Nanobody variants against a plant Pin1

A tryptophan sits in a loop of the target, the plant peptidyl-prolyl cis-trans isomerase Pin1, at a site that mixes lysines with hydrophobic and polar residues on nearby helices. All structures and binding outcomes here are computed, and none has been measured.

Target sequence: MASRDQVKASHILIKHQGSRRKASWKDPEGKIILTTTREAAVEQLKSIREDIVSGKANFEEVATRVSDCSSAKRGGDLGSFGRGQMQKPFEEATYALKVGDISDIVDTDSGVHIIKRTA

Starting nanobody: EVQLVESGGGLVQPGRSLTLSCAASGFSIYYFLMGWYRQAPGKQRELVAAIWLISTAYADSVKGRFTISRDNAKNSIYLQMNSLRPEDTALYYCARTDYDDGDGFSLVWGQGTQVTVSS

Backbone model:
Amino acid sequence: MASRDQVKASHILIKHQGSRRKASWKDPEGKIILTTTREAAVEQLKSIREDIVSGKANFEEVATRVSDCSSAKRGGDLGSFGRGQMQKPFEEATYALKVGDISDIVDTDSGVHIIKRTA
Amino acid sequence: EVQLVESGGGLVQPGRSLTLSCAASGFSIYYFLMGWYRQAPGKQRELVAAIWLISTAYADSVKGRFTISRDNAKNSIYLQMNSLRPEDTALYYCARTDYDDGDGFSLVWGQGTQVTVSS
């Protein structure tokens, strides 16, 4: 895999008390985010990941409802990016995925994510 | 059709308890940020309690007295209101948070259930 190649990914972000910005489209005052521990966010996201991987839920539909990122309106789609454009843990996890795969929990300054590589 | 139906309101004496219920139909509540709001006479609607996945949040004025909960099997949320005070008198609404392109989010409301706390 060449390090200069672009990737495409979608994600679901759950913010928590430790997130750099403690607000989102569905929680603009951070009422929920400020009471969500990092551990609770991870637990919630693991449960969501299991629902998606087992086929009980669709990644994009869940992203629209759950994700604290504005990409929620696009089913979590972040489009294409190369190295140096995303936070390091996010970038590294995405490049390690095969196309079609969903990551384990990825922790960044924004919060905790699961990532679906789409190209 | 999406519907939210509140029940359980009434006239009670100060210091007593009530449980409000909100039954949802037309969608599964599990992935949505759900909330209880209230509107006292002459006041704006305000968030009382919210539940999202396993996280909860409360207005400062009700912390320690009110508890929001969810029953996914009954597709319902509840508000346990203890140690009621006259200032809790309001029309109480169940709400679902939706993504809205214009303002970031919008709320789908129920019809409301009246709570009156009076001697």

Numbering runs sequentially along each chain, with no antibody scheme. The nanobody's three binding loops are CDR1, CDR2 and CDR3. Each step makes one change to the reference, the best design so far.

Does asparagine in place of the binder's Ile54 hurt binding?

Result: Yes, predicted binding suffers, and Ile54 stays. This CDR2 isoleucine rests against Ala40 and Gln44 on a target helix. Asparagine is similar in size but polar, so it may suit that contact less well, though the variant cannot be placed reliably.

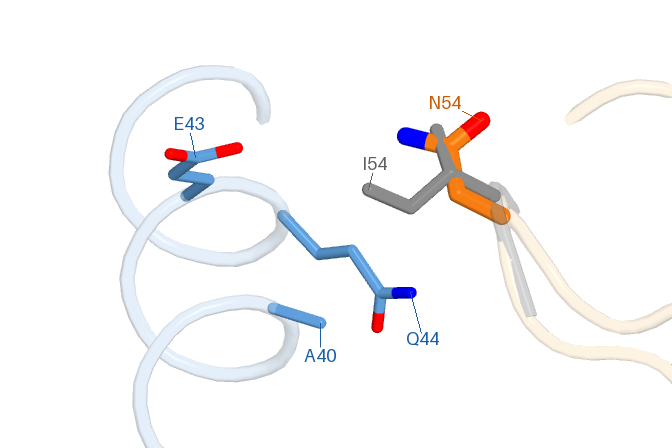
Asparagine (orange) in place of binder Ile54 (gray), with target Ala40, Glu43 and Gln44 in blue. Throughout, dashed lines are the polar contacts of just the one model drawn; only those that persist from model to model count as bonds in the text.

Is the variant with glycine in place of Ile54 predicted to be the better binder?

Result: No, it is predicted worse, and the reference stands. Glycine has no side chain to lay against target Ala40 and Gln44. Lost packing is the likely cause, although the variant's position is uncertain.

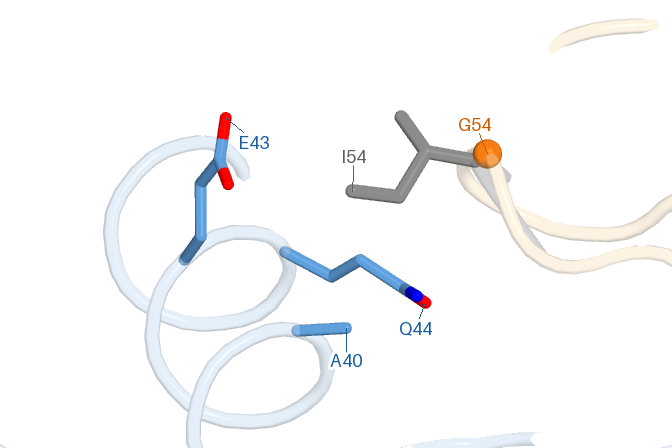
Glycine in place of binder Ile54, overlaid on the reference pose beside target Ala40, Glu43 and Gln44.

Any binding benefit from threonine in place of the binder's Leu53?

Result: None. It is a predicted liability and is dropped. Leu53, also in CDR2, leans on target Gln44. Shorter, more polar threonine may fill that space poorly, but there is no dependable structure to confirm it.

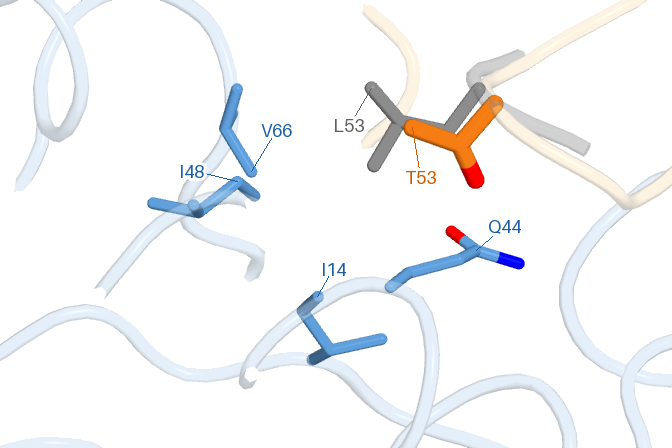
Threonine in place of binder Leu53, overlaid on the reference pose near target Ile14, Gln44, Ile48 and Val66.

Which binds more strongly, the reference or the variant with proline in place of Tyr99?

Result: The variant, by a large predicted margin, and it becomes the reference. Proline keeps this CDR3 position against target Trp25 and Lys73, while the backbone of binder Gly102 gains a hydrogen bond to Lys73. Proline's ring restricts the backbone, which may hold the loop in a shape suited to that lysine.

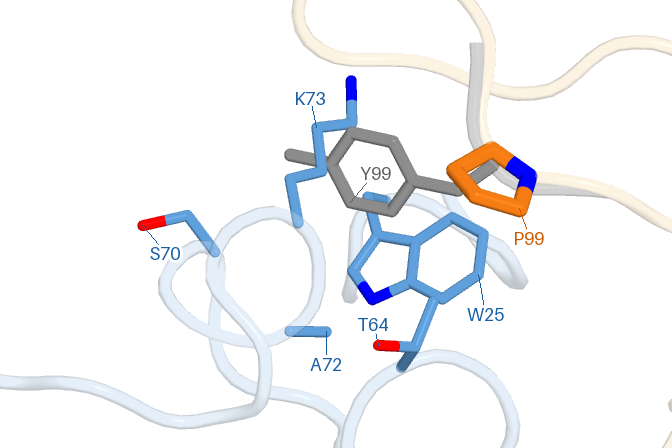
Proline in place of binder Tyr99, with target Trp25, Thr64, Ser70, Ala72 and Lys73.

Would glutamine in place of the binder's Gly102 harm binding?

Result: Yes, predicted binding suffers greatly, so glycine stays. Gly102 bonds to target Lys73 through its backbone, whereas the variant has no trustworthy placement. Glycine allows bends that other residues resist, and CDR3 may need one here.

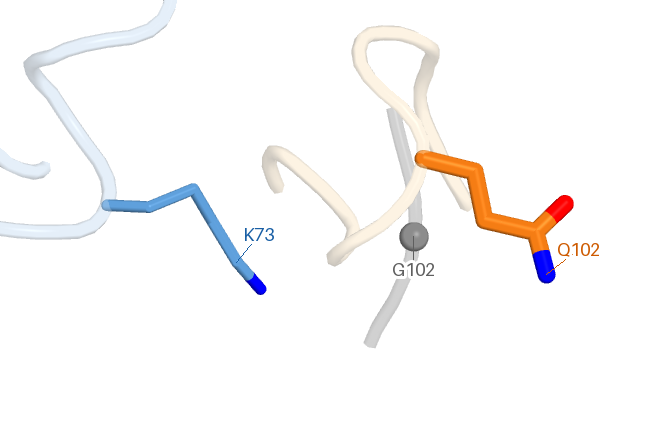
Glutamine in place of binder Gly102, with target Lys73.

Does leucine in place of Gly102 make a better binder?

Result: No, it is predicted far worse and is set aside. Whether the backbone bond to target Lys73 survives is unclear. With polar and hydrophobic replacements both costly, bulk or lost flexibility seems a likelier cause than polarity.

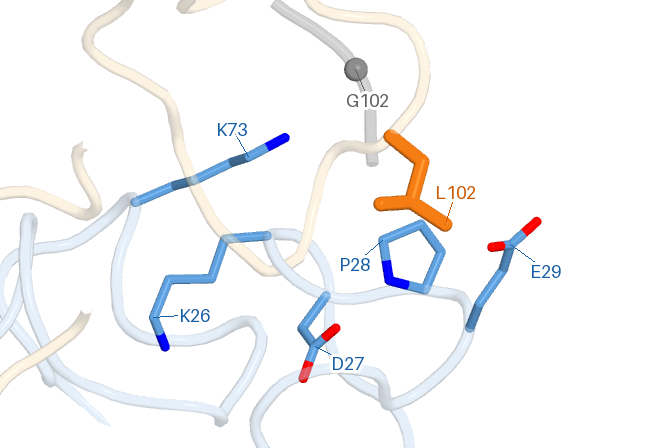
Leucine in place of binder Gly102, overlaid on the reference pose near target Lys26, Pro28 and Lys73.

Is anything gained from methionine in place of the binder's Asp103?

Result: No, it is a severe predicted liability, and Asp103 remains. This CDR3 aspartate only grazes target Trp25 and Lys73, and the variant's contacts are unresolved, so contacts do not explain the loss. A negative charge may help near the lysine.

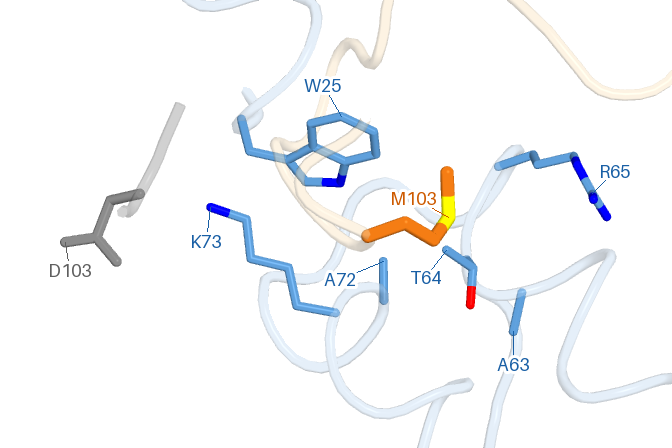
Methionine in place of binder Asp103, overlaid on the reference pose near target Trp25, Arg65 and Lys73.

How does glutamine in place of the binder's Gly104 rank against the reference?

Result: The reference is predicted to bind far more strongly and is kept. Gly104 offers another CDR3 backbone hydrogen bond to target Lys73. The variant finds no convincing fit, perhaps because a side chain distorts the turn.

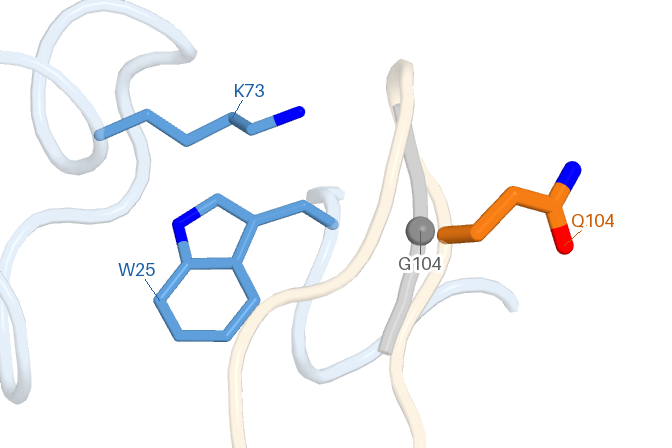
Glutamine in place of binder Gly104, with target Trp25 and Lys73.

Does glutamate in place of the binder's Gly104 cost any binding?

Result: Yes, the predicted cost is large, and glycine stays. Glutamate could in principle pair with target Lys73, yet no reliable arrangement emerges. As with glutamine, this suggests that the loop needs glycine's small size or flexibility to make its backbone bond.

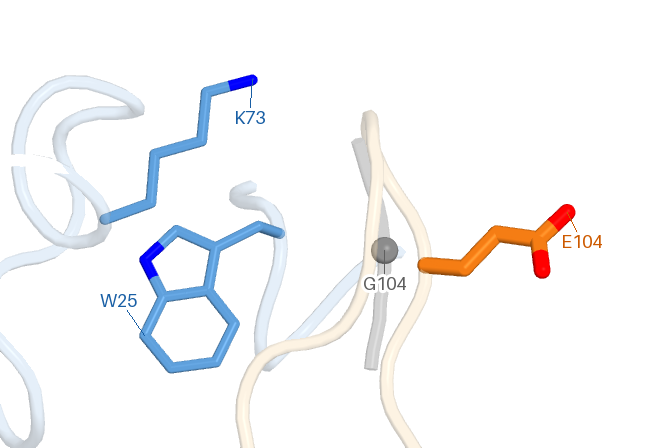
Glutamate in place of binder Gly104, with target Trp25 and Lys73.

Is the binder expected to do better with serine in place of Gly102?

Result: No, it is predicted worse and is not kept. Serine preserves the backbone hydrogen bond to target Lys73 and costs less than glutamine or leucine. Even a small side chain apparently crowds or strains this turn.

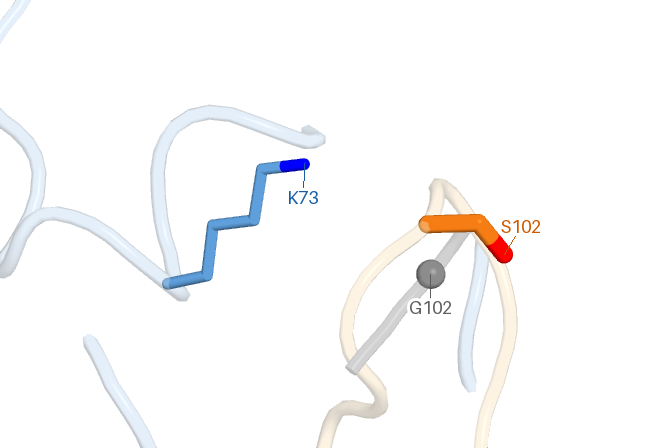
Serine in place of binder Gly102, with target Lys73.

Any advantage from arginine in place of the binder's Thr56?

Result: No predicted benefit and no harm, so Thr56 stays. Both residues bond to target Thr35 through the CDR2 backbone, which may be why the side chain matters little. Binder Ile54 gains a backbone hydrogen bond to target Gln44, without evident reward.

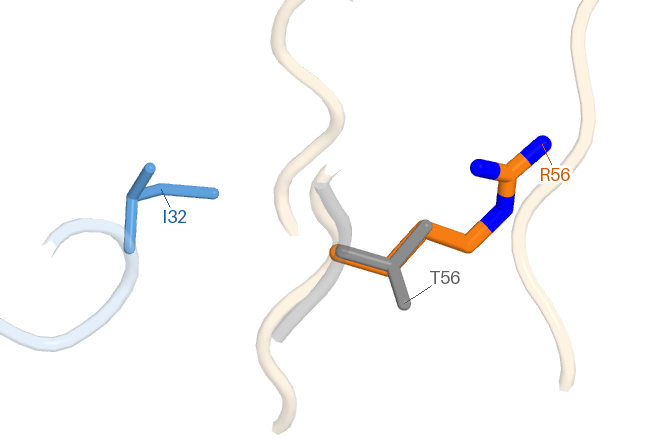
Arginine in place of binder Thr56, with target Ile32.

Which is stronger, the reference or the binder with valine in place of Asp98?

Result: The reference, by a wide computed margin, and it stands. Asp98 in CDR3 merely brushes target Trp25, and the variant cannot be positioned with confidence. The contacts leave this unexplained, though aspartate might support the loop's shape.

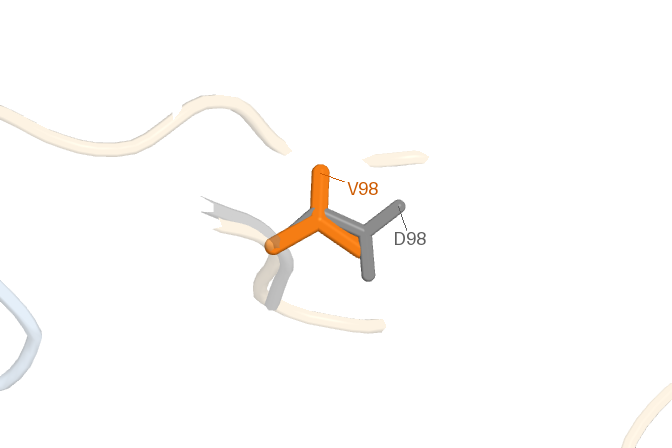
Valine in place of binder Asp98, with no target residue near enough to draw.

Does isoleucine in place of the binder's Trp52 weaken binding?

Result: No, it is predicted to help greatly and is carried forward. The CDR2 tryptophan touches target Ile14, Lys26, Ile32 and Val66, of which isoleucine keeps Ile32 and Val66. Meanwhile binder Tyr31 reaches target Ile48, and binder Leu53 reaches Val66. A smaller hydrophobic residue plausibly lets its neighbors settle closer to the helices.

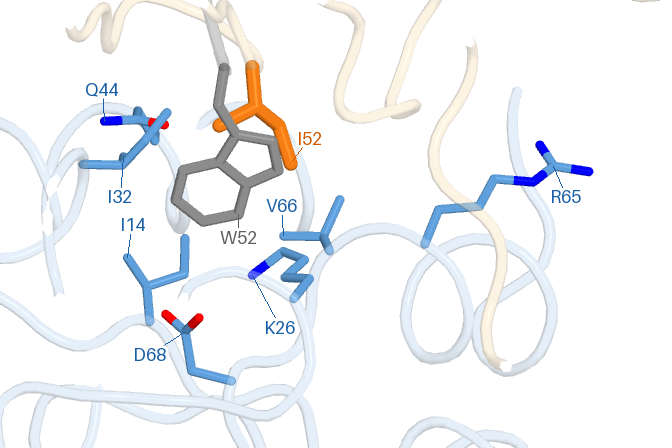
Isoleucine in place of binder Trp52, with target residues including Ile14, Lys26, Ile32 and Val66.

Is the variant with tryptophan in place of Tyr31 the better binder?

Result: No, it is predicted far worse, and tyrosine stays. In CDR1, Tyr31 nestles among target Ile48, Ala57, Val62, Arg65 and Val66 and hydrogen bonds to Asp51. Tryptophan is larger and lacks the hydroxyl, so it probably fits badly, although its placement is uncertain.

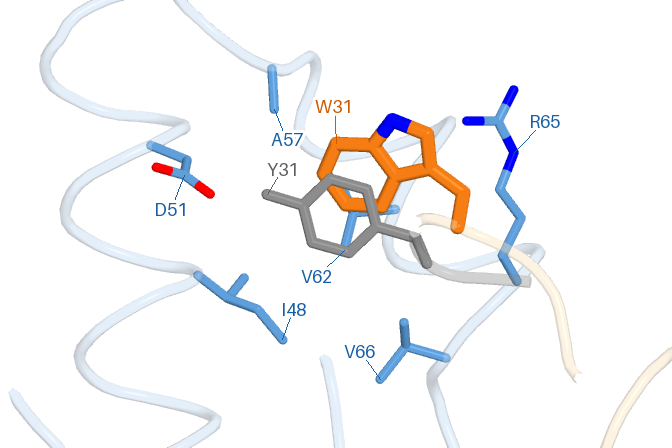
Tryptophan in place of binder Tyr31, overlaid on the reference pose among target Ile48, Asp51, Ala57, Val62, Arg65 and Val66.

Does leucine in place of the binder's Ile54 bring any benefit?

Result: Neither benefit nor harm is predicted, and Ile54 remains. Isoleucine now lies against target Gln44. Leucine touches Glu43 as well, while binder Tyr31 loses contact with target Ile48. Set beside asparagine and glycine, this suggests that hydrophobic bulk matters more here than exact shape.

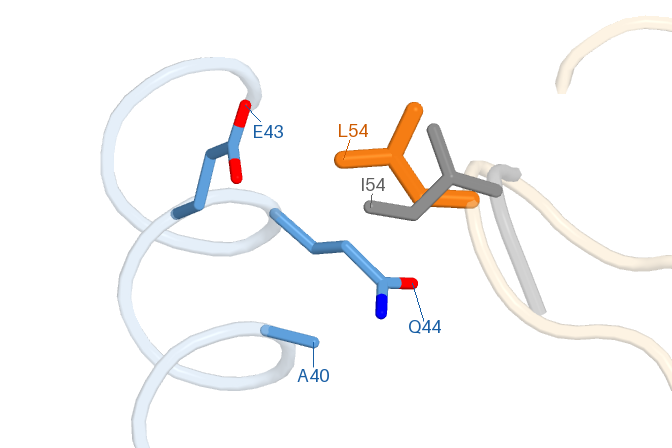
Leucine in place of binder Ile54, with target Ala40, Glu43 and Gln44.

How does lysine in place of the binder's Tyr30 compare with the reference?

Result: The variant is predicted to bind more strongly and becomes the reference. The CDR1 tyrosine only skims target Ser47, Asp51 and Arg65, whereas lysine forms a salt bridge with Asp51. Trading a glancing contact for a charge pair probably accounts for the gain.

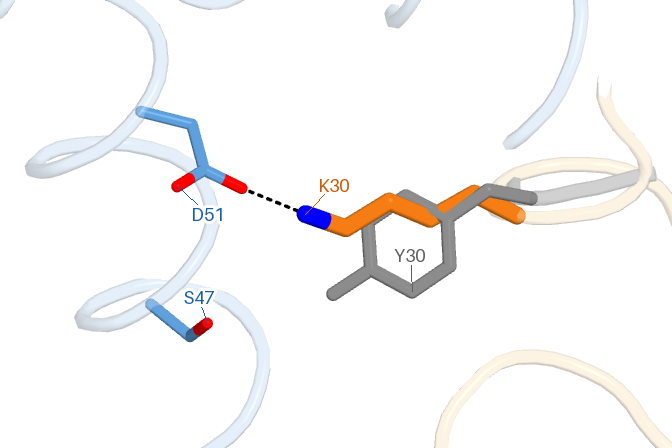
Lysine in place of binder Tyr30, with target Ser47 and Asp51.

The best design overall carries Lys30, Ile52 and Pro99. It is predicted to bind far better than the start, with a confidently modelled interface.

Final nanobody: EVQLVESGGGLVQPGRSLTLSCAASGFSIKYFLMGWYRQAPGKQRELVAAIILISTAYADSVKGRFTISRDNAKNSIYLQMNSLRPEDTALYYCARTDPDDGDGFSLVWGQGTQVTVSS

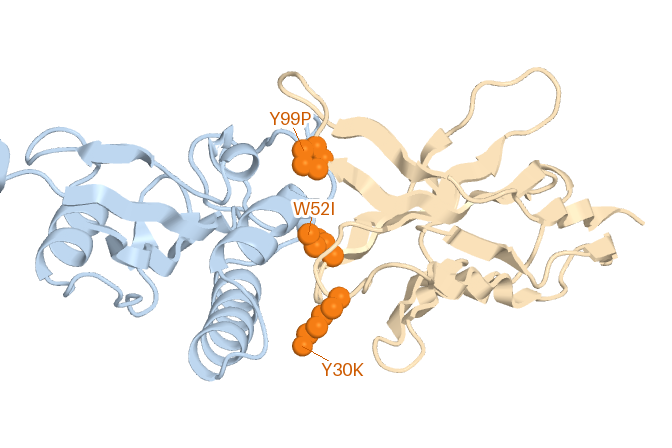
The whole final complex, with the target pale blue, the binder pale orange and side chains that differ from the start as orange spheres.

What does this target want from a binder? In CDR1, the predictions favor tyrosine at 31, against the patch around target Val62 and Val66, and a positively charged lysine at 30, with both engaging target Asp51. In CDR2, they favor medium-sized hydrophobic side chains at 52, 53 and 54, facing target Val66 and Gln44. Binder Ser55 adds hydrogen bonds to target Thr36 and Gln44, while position 56 works through its backbone and accepts threonine or arginine.

In CDR3, they favor proline at 99, aspartates at 98 and 103, and glycines at 102 and 104, whose backbones hold target Lys73. Binder Asp100 forms a salt bridge with that lysine, and Phe105 lies against target Trp25, Lys26 and Pro28, though neither is varied here. The predictions argue against tryptophan at 31 or 52, small or polar residues at 53 and 54, hydrophobic replacements for Asp98 or Asp103, and added side chains at 102 or 104.